Mutations in an antibody Fv modelled against a RelE/ParE family toxin

The target was a bacterial type II toxin-antitoxin system RelE/ParE family toxin.

Target sequence: MPYEIILAPEAVEDLRGLRADVRQKVREAIETFLKYEPTKVSKSRIKRLRGMSRPQYRLRVDEIRVFYDVTDETVEILAIVPKLEAETWLAQEGEPDEGSSPSGNSERSI

Starting Fv, numbered sequentially along each chain: VH: QVHLVQSGSELKKPGASVKVSCKASGYDFTVFTIKWVRQAPGQGLEWMGWISVLFGDPAYAQGFTGRFVFSLDTSVDTAFLEISSLKTEDTGIYYCATRLLPPREPGSRRRKYKEVWGRGTLVTVSS VL: QSVLTQPPSASGTPGQSVNISCSGSSSISPNWLPYWYQQLPGTAPKLLIYRNDERNSGVPDRFSGSKSDTSASLAISGLRSEDEADYYCATNDSDTLEWLFGGGTKLTVL

Predicted starting complex, target first:
Amino acid sequence: MPYEIILAPEAVEDLRGLRADVRQKVREAIETFLKYEPTKVSKSRIKRLRGMSRPQYRLRVDEIRVFYDVTDETVEILAIVPKLEAETWLAQEGEPDEGSSPSGNSERSI
Amino acid sequence: QVHLVQSGSELKKPGASVKVSCKASGYDFTVFTIKWVRQAPGQGLEWMGWISVLFGDPAYAQGFTGRFVFSLDTSVDTAFLEISSLKTEDTGIYYCATRLLPPREPGSRRRKYKEVWGRGTLVTVSS
Amino acid sequence: QSVLTQPPSASGTPGQSVNISCSGSSSISPNWLPYWYQQLPGTAPKLLIYRNDERNSGVPDRFSGSKSDTSASLAISGLRSEDEADYYCATNDSDTLEWLFGGGTKLTVL
């Protein structure tokens, strides 16, 4: 069985706001990389976000960033944002780990 | 409010087909992944699989990869379960269900799951 | 393939406590997360407990969940006649990614 993929309502609106060609690439990347191996960290595609309890992961699709959690064998997509907006989104919507040391430099290439 | 409304009871003969519907409301239909669960008379619950509205592709549990077909009609926000070549052992209640991430509440970064079930569709297969 | 096993029945009297057990087969992951469902006669299942010990909205705190590596327990304290129902444990099998239900436990309140 593939992982179940659930989008937050905001992520559905993010996806709809993309140009049609970009939206298709994002859908294909989600299906290709998150359906079976959503936690397989790689240098160029999937990154575990250190110091964060939510979101846990980021998928890169060209200039788009897909933020998601993996819980109970389910992929929860929280946001689909341009790279240029990714740090702002993470600062506003992200949940740091409890008890984590603050790290201004832990988020390198989002 | 999210609701799943299922079609009414069906009485069929062996060898026929049936198509159960599950109409979703309350959010954009793309949010939904529709799960199907079977319950034979006097028996427990059995997971059949799901269909993702976003991708439009079904995933079937082992044992449900044959005569069972999940499909969608996005023009009416409805998921379907079709069972072909009906057998008497297909008699049971067929539920649709979905698990959702509701909108985040003001002042909270956490979301609780919401799980919604249809009331079920009784399918009776009798000679 | 993993299997969840429940006793077929349980009983108690109003005001007492009861535990309903759920045993996973040896292939169950030690990190498994049990879910508990209540099914009143003639109705759809209702989620009570998710992720081992989280109560669903509107579920009284007299319902509680716990687990070990291979077993889970639903505890119901202060039994009431309205608690008479079938109870199912469930989990996602980390090997197959299929949702599994236990066979169910019929609770009678005498």

All structures and effects on binding described here were computed, and none was measured.

The first mutant, heavy-chain P103K, was predicted to bind more tightly than the starting design. The CDR-H3 proline had rested against target P9, whereas the lysine only grazed P9 and E10. Elsewhere, heavy-chain Y27 met P9 and heavy-chain R109 lost a hydrogen bond to the backbone of target G94. A positive charge near E10 might have helped, but no salt bridge formed and the contacts did not clearly explain the gain. This mutant became the incumbent, the design on which the next was built and against which it was judged.

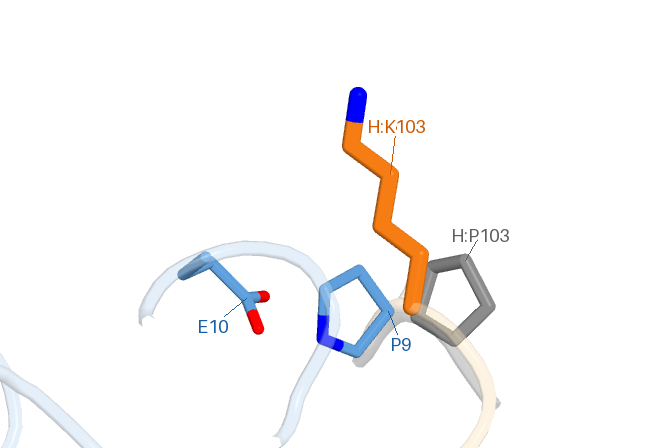
Heavy-chain P103K beside target P9 and E10, with the old side chain in gray, the new one in orange and target residues in blue. Throughout, dashed lines are the polar contacts of just the one model drawn; the text counts only contacts that most of the models share.

Light-chain L33K was favored by the calculation and was carried forward. In the incumbent, this CDR-L1 leucine made only marginal contact with target D72, while the lysine lay against that residue and formed a salt bridge with it. Pairing the loop aspartate with an opposite charge probably outweighed the loss of its contacts with light-chain Y35 and R51. New salt bridges from heavy-chain R99 to target E73 and from heavy-chain R109 to target E95 may also have contributed.

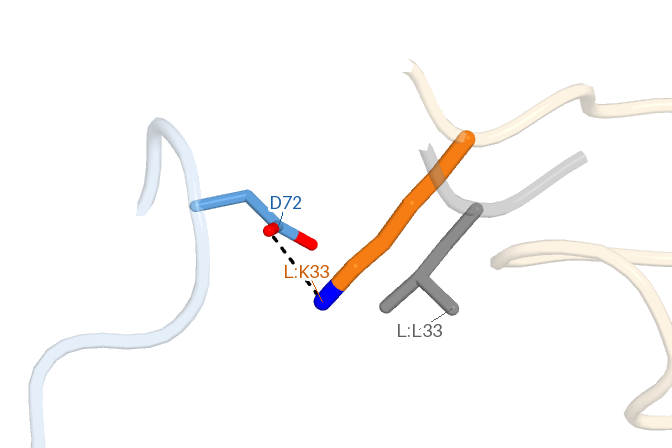
Light-chain L33K beside target D72.

The double mutation heavy-chain F55L/P102L was computed to be favorable, and the mutant became the incumbent. In CDR-H2, the phenylalanine had contacted target I5, R27, I30 and E31, of which the smaller leucine kept only E31. At position 102 in CDR-H3, proline and leucine alike merely brushed target P9. The contacts offered no evident reason for the gain, and neither mutation could be credited separately.

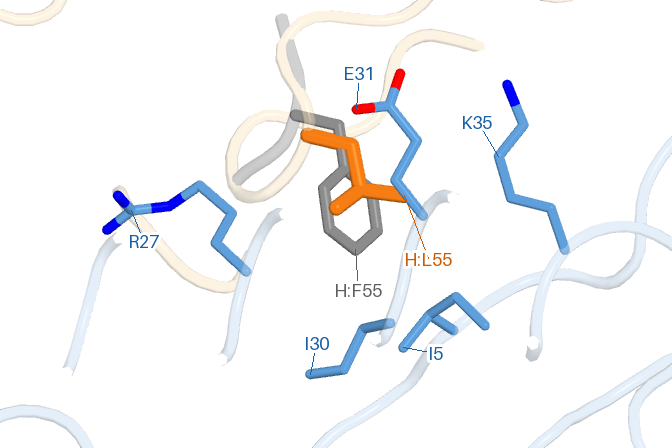
Heavy-chain F55L with target I5, R27, I30, E31 and K35.

Heavy-chain L55S was predicted to bind more weakly and was set aside. The serine remained against target E31 and added a hydrogen bond to it, while heavy-chain R104 lost its hydrogen bond to the backbone of target E93. An exposed hydrogen bond often yields little, because water can satisfy both partners, and this one may not have repaid the loss of leucine's nonpolar surface.

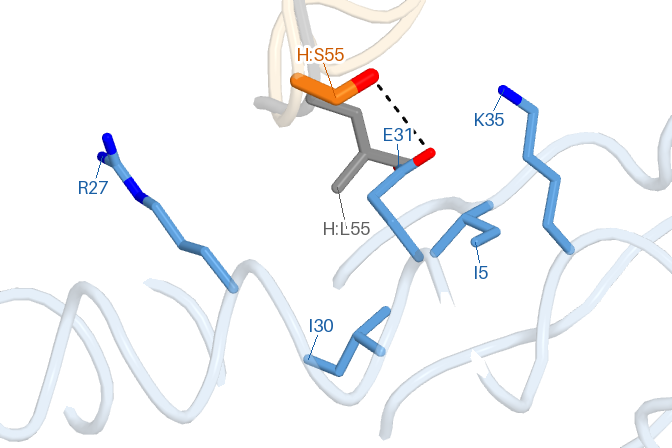
Heavy-chain L55S with target I5, R27, I30, E31 and K35.

The calculation disfavored heavy-chain D57G, and the incumbent stood. This CDR-H2 aspartate had formed a salt bridge with target K35 while lying close to the like charge of target E31. Glycine removed the repulsion but made no lasting contact of its own, and neighboring heavy-chain L55 shifted from E31 to target I5 and K35. Losing the side-chain partner of K35, perhaps along with added loop flexibility, apparently cost more than the relief was worth.

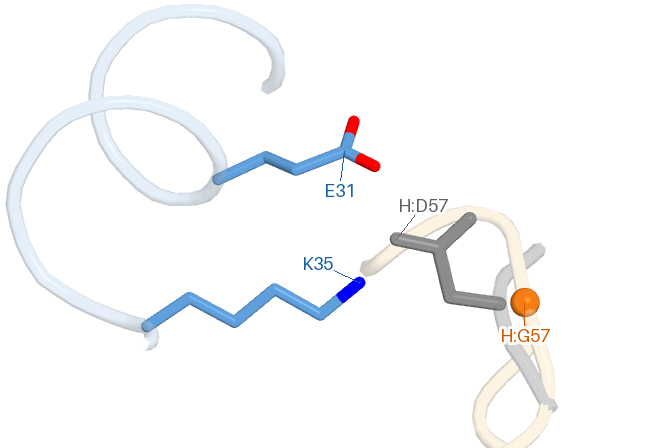
Heavy-chain D57G near target E31 and K35.

Heavy-chain L101H/Y113K, in CDR-H3, was computed to be strongly unfavorable and was discarded. The leucine had covered target L7, A8 and E76, whereas the histidine contacted I6 and E76 and hydrogen-bonded to the latter. The tyrosine's hydrogen bond to E76 disappeared, and the lysine found no stable partner. Heavy-chain R111 also replaced light-chain R51 in the salt bridge to E76. Disruption around this glutamate was a plausible cause, although the two mutations could not be separated.

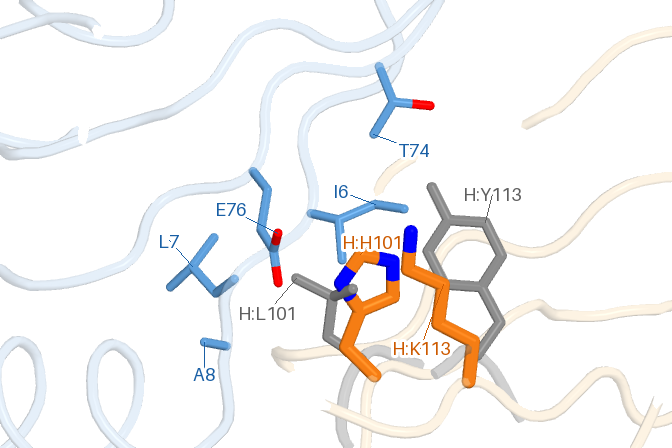
Heavy-chain L101H/Y113K with target I6, L7, A8, T74 and E76.

Light-chain N92V left predicted binding essentially unchanged and was not adopted. Asparagine and valine both sat against target E73, suggesting that this CDR-L3 contact did not depend on a polar side chain.

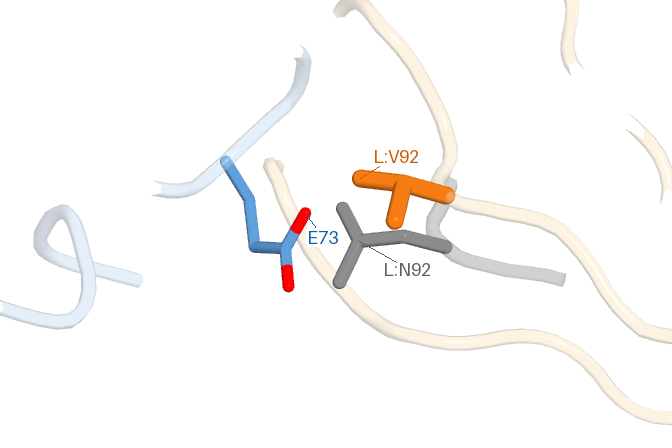
Light-chain N92V beside target E73.

The reversion heavy-chain K103P was computed to be about neutral, so the lysine stayed. In this background, either residue rested on target P9. Whatever advantage lysine had offered in the first mutant was no longer evident, a reminder that a mutation's effect can depend on the sequence around it.

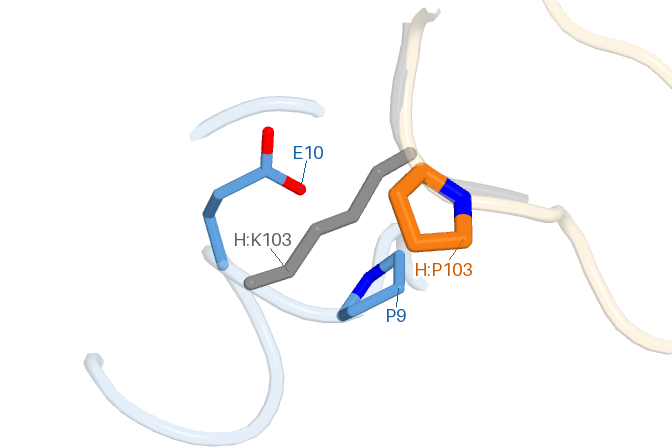
Heavy-chain K103P beside target P9 and E10.

Heavy-chain L55N was predicted to bind much more weakly and was dropped. Like serine, asparagine kept the contact with target E31 and hydrogen-bonded to it. Further hydrogen bonds appeared from heavy-chain S52 to E31 and from heavy-chain T33 to target E4, while heavy-chain D28 left target V12. Since asparagine is close to leucine in size, the two polar substitutions together suggested that nonpolar character mattered more here than hydrogen bonding.

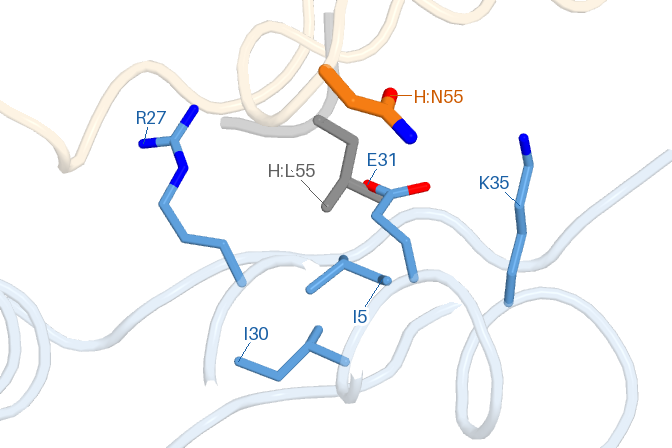
Heavy-chain L55N with target I5, R27, I30, E31 and K35.

The calculation neither favored nor disfavored heavy-chain D57S, and the aspartate was retained. Serine exchanged the salt bridge with target K35 for a hydrogen bond and removed the like charge beside target E31. Set against the glycine mutant, this implied that K35 needed a polar partner, though not necessarily a charged one. The hydrogen bond from heavy-chain R104 to target E93 vanished here without apparent cost, making it a poor explanation for losses in other mutants.

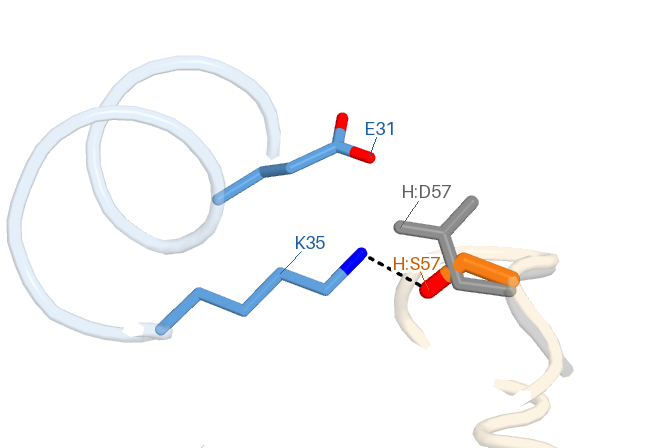
Heavy-chain D57S near target E31 and K35.

Heavy-chain R99Y was strongly disfavored by the calculation and was not kept. The CDR-H3 arginine had lain against target I6 and formed a salt bridge with E73, while the tyrosine made only glancing contact with E4 and I6. Heavy-chain K103 also came away from target P9. A rigid, neutral ring probably could not replace a long side chain that offered both an aliphatic stem and a positive tip.

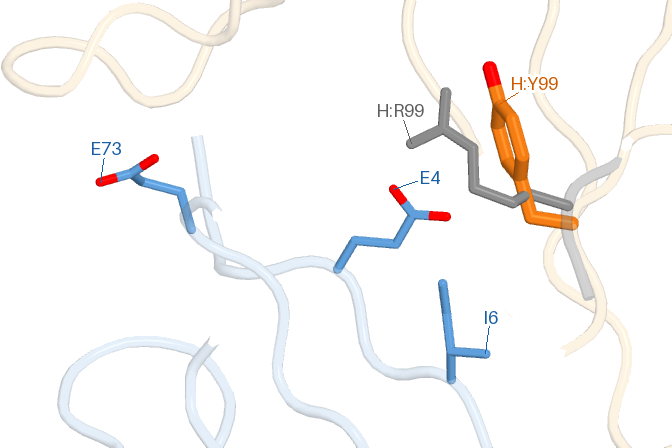
Heavy-chain R99Y with target E4, I6 and E73.

For heavy-chain L101R, predicted binding was far weaker, and the incumbent remained. The arginine kept the leucine's contact with target A8, exchanged L7 for P9 and formed a salt bridge with E76. However, it brought its charge close to target R54, and light-chain R51 lost its own bridge to E76. The new ion pair therefore seemed only to replace an existing one, at the price of repulsion and lost nonpolar packing.

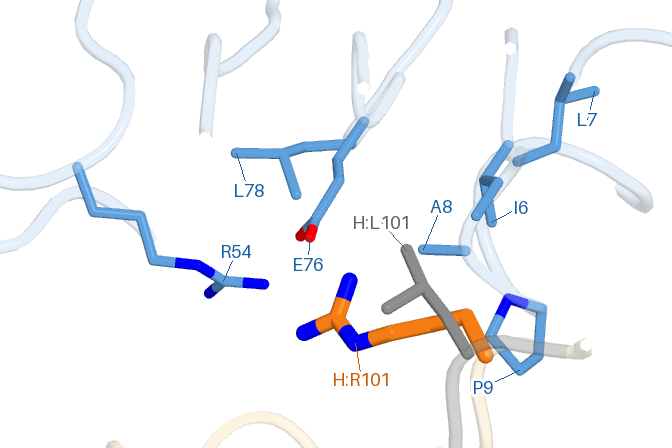
Heavy-chain L101R with target I6, L7, A8, P9, R54, E76 and L78.

The mutant combining heavy-chain R109K with light-chain N92V was predicted to bind about as tightly as the incumbent, which it did not replace. The CDR-H3 arginine had made a backbone hydrogen bond to target R54, whereas the lysine only skimmed R54 and E95. Valine again lay against target E73. Because N92V alone had been neutral, the arginine's contact was probably dispensable.

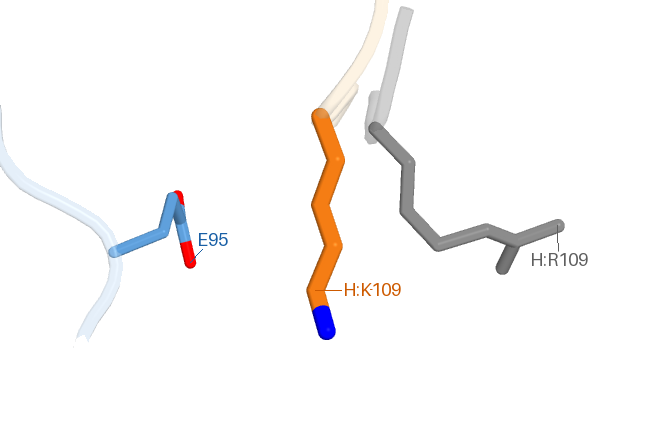
Heavy-chain R109K near target E95.

Heavy-chain K35M together with light-chain L97F was computed to be highly unfavorable and was discarded. In CDR-H1, methionine lost the lysine's salt bridge to target E4, and heavy-chain R99 switched from target E73 to E4. In CDR-L3, phenylalanine kept the leucine's contacts with target M1 and Y3 and added E73. Target M1, however, lost both its contact with heavy-chain W50 and its backbone hydrogen bond with light-chain T96. The missing charge, the bulkier ring or both could have been responsible.

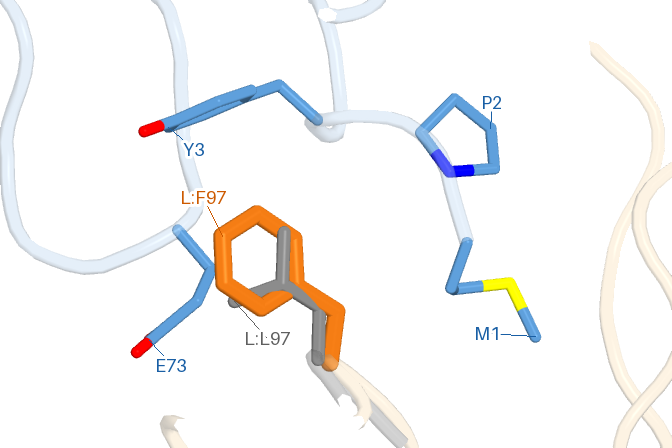
Light-chain L97F with target M1, P2, Y3 and E73.

Heavy-chain L101D was predicted to bind far more weakly and was not adopted. Where leucine had covered target L7, A8 and E76, aspartate contacted I6, A8 and E76, placing one carboxylate beside another. Target E76 gained a bridge to heavy-chain R111 but lost its bonds to heavy-chain Y113 and light-chain R51. With either charge disfavored at position 101, a nonpolar residue appeared best suited to cover this strand and leave the partners of E76 in place.

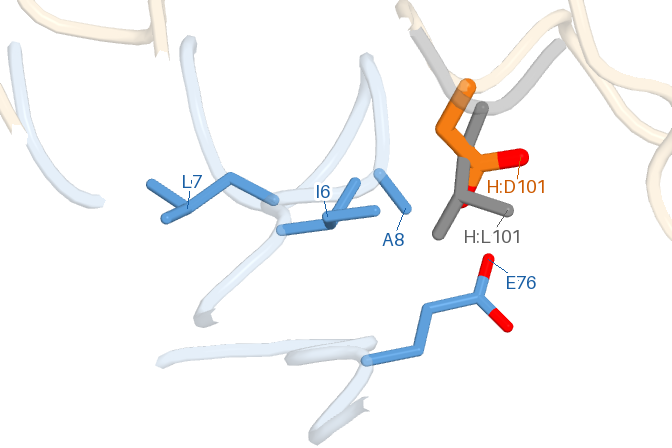
Heavy-chain L101D with target I6, L7, A8 and E76.

The best design overall carried heavy-chain F55L/P102L/P103K and light-chain L33K. It was predicted to bind much more tightly than the starting design, and its interface was modelled with confidence.

Final sequence: VH: QVHLVQSGSELKKPGASVKVSCKASGYDFTVFTIKWVRQAPGQGLEWMGWISVLLGDPAYAQGFTGRFVFSLDTSVDTAFLEISSLKTEDTGIYYCATRLLLKREPGSRRRKYKEVWGRGTLVTVSS VL: QSVLTQPPSASGTPGQSVNISCSGSSSISPNWKPYWYQQLPGTAPKLLIYRNDERNSGVPDRFSGSKSDTSASLAISGLRSEDEADYYCATNDSDTLEWLFGGGTKLTVL

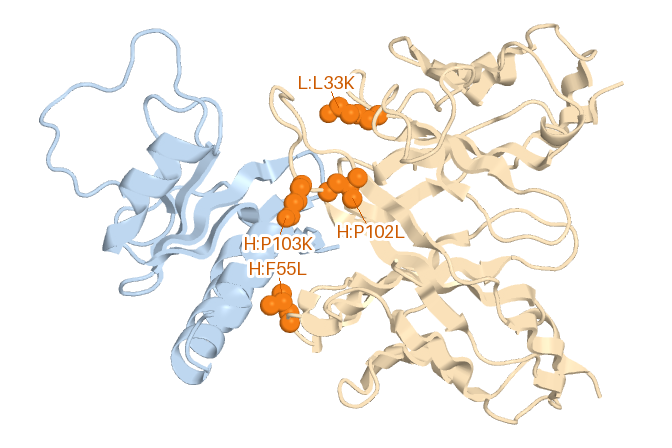
The final complex, with the target in pale blue, the binder in pale orange and side chains that differ from the start as orange spheres.

Taken together, the predictions favored positive side chains facing the target's acidic residues, with light-chain K33 at D72 and heavy-chain R99 at I6 and E73. They also supported preserving heavy-chain K35 at target E4, and light-chain R51 and heavy-chain Y113 at target E76, although these were changed only in double mutants or not at all. The same caution applied to heavy-chain W50 and light-chain T96 and L97, which held the target's N-terminus. Leucine was favored at heavy-chain 101, over target L7 and A8, and at heavy-chain 55, against target E31, while heavy-chain 57 called for a polar partner for target K35. Heavy-chain 103 and 109 and light-chain 92 tolerated the alternatives tried. The changes to avoid, according to the calculation, were a charge at heavy-chain 101, a small polar residue at 55, glycine at 57 and tyrosine at 99, even when the mutant gained a hydrogen bond or salt bridge.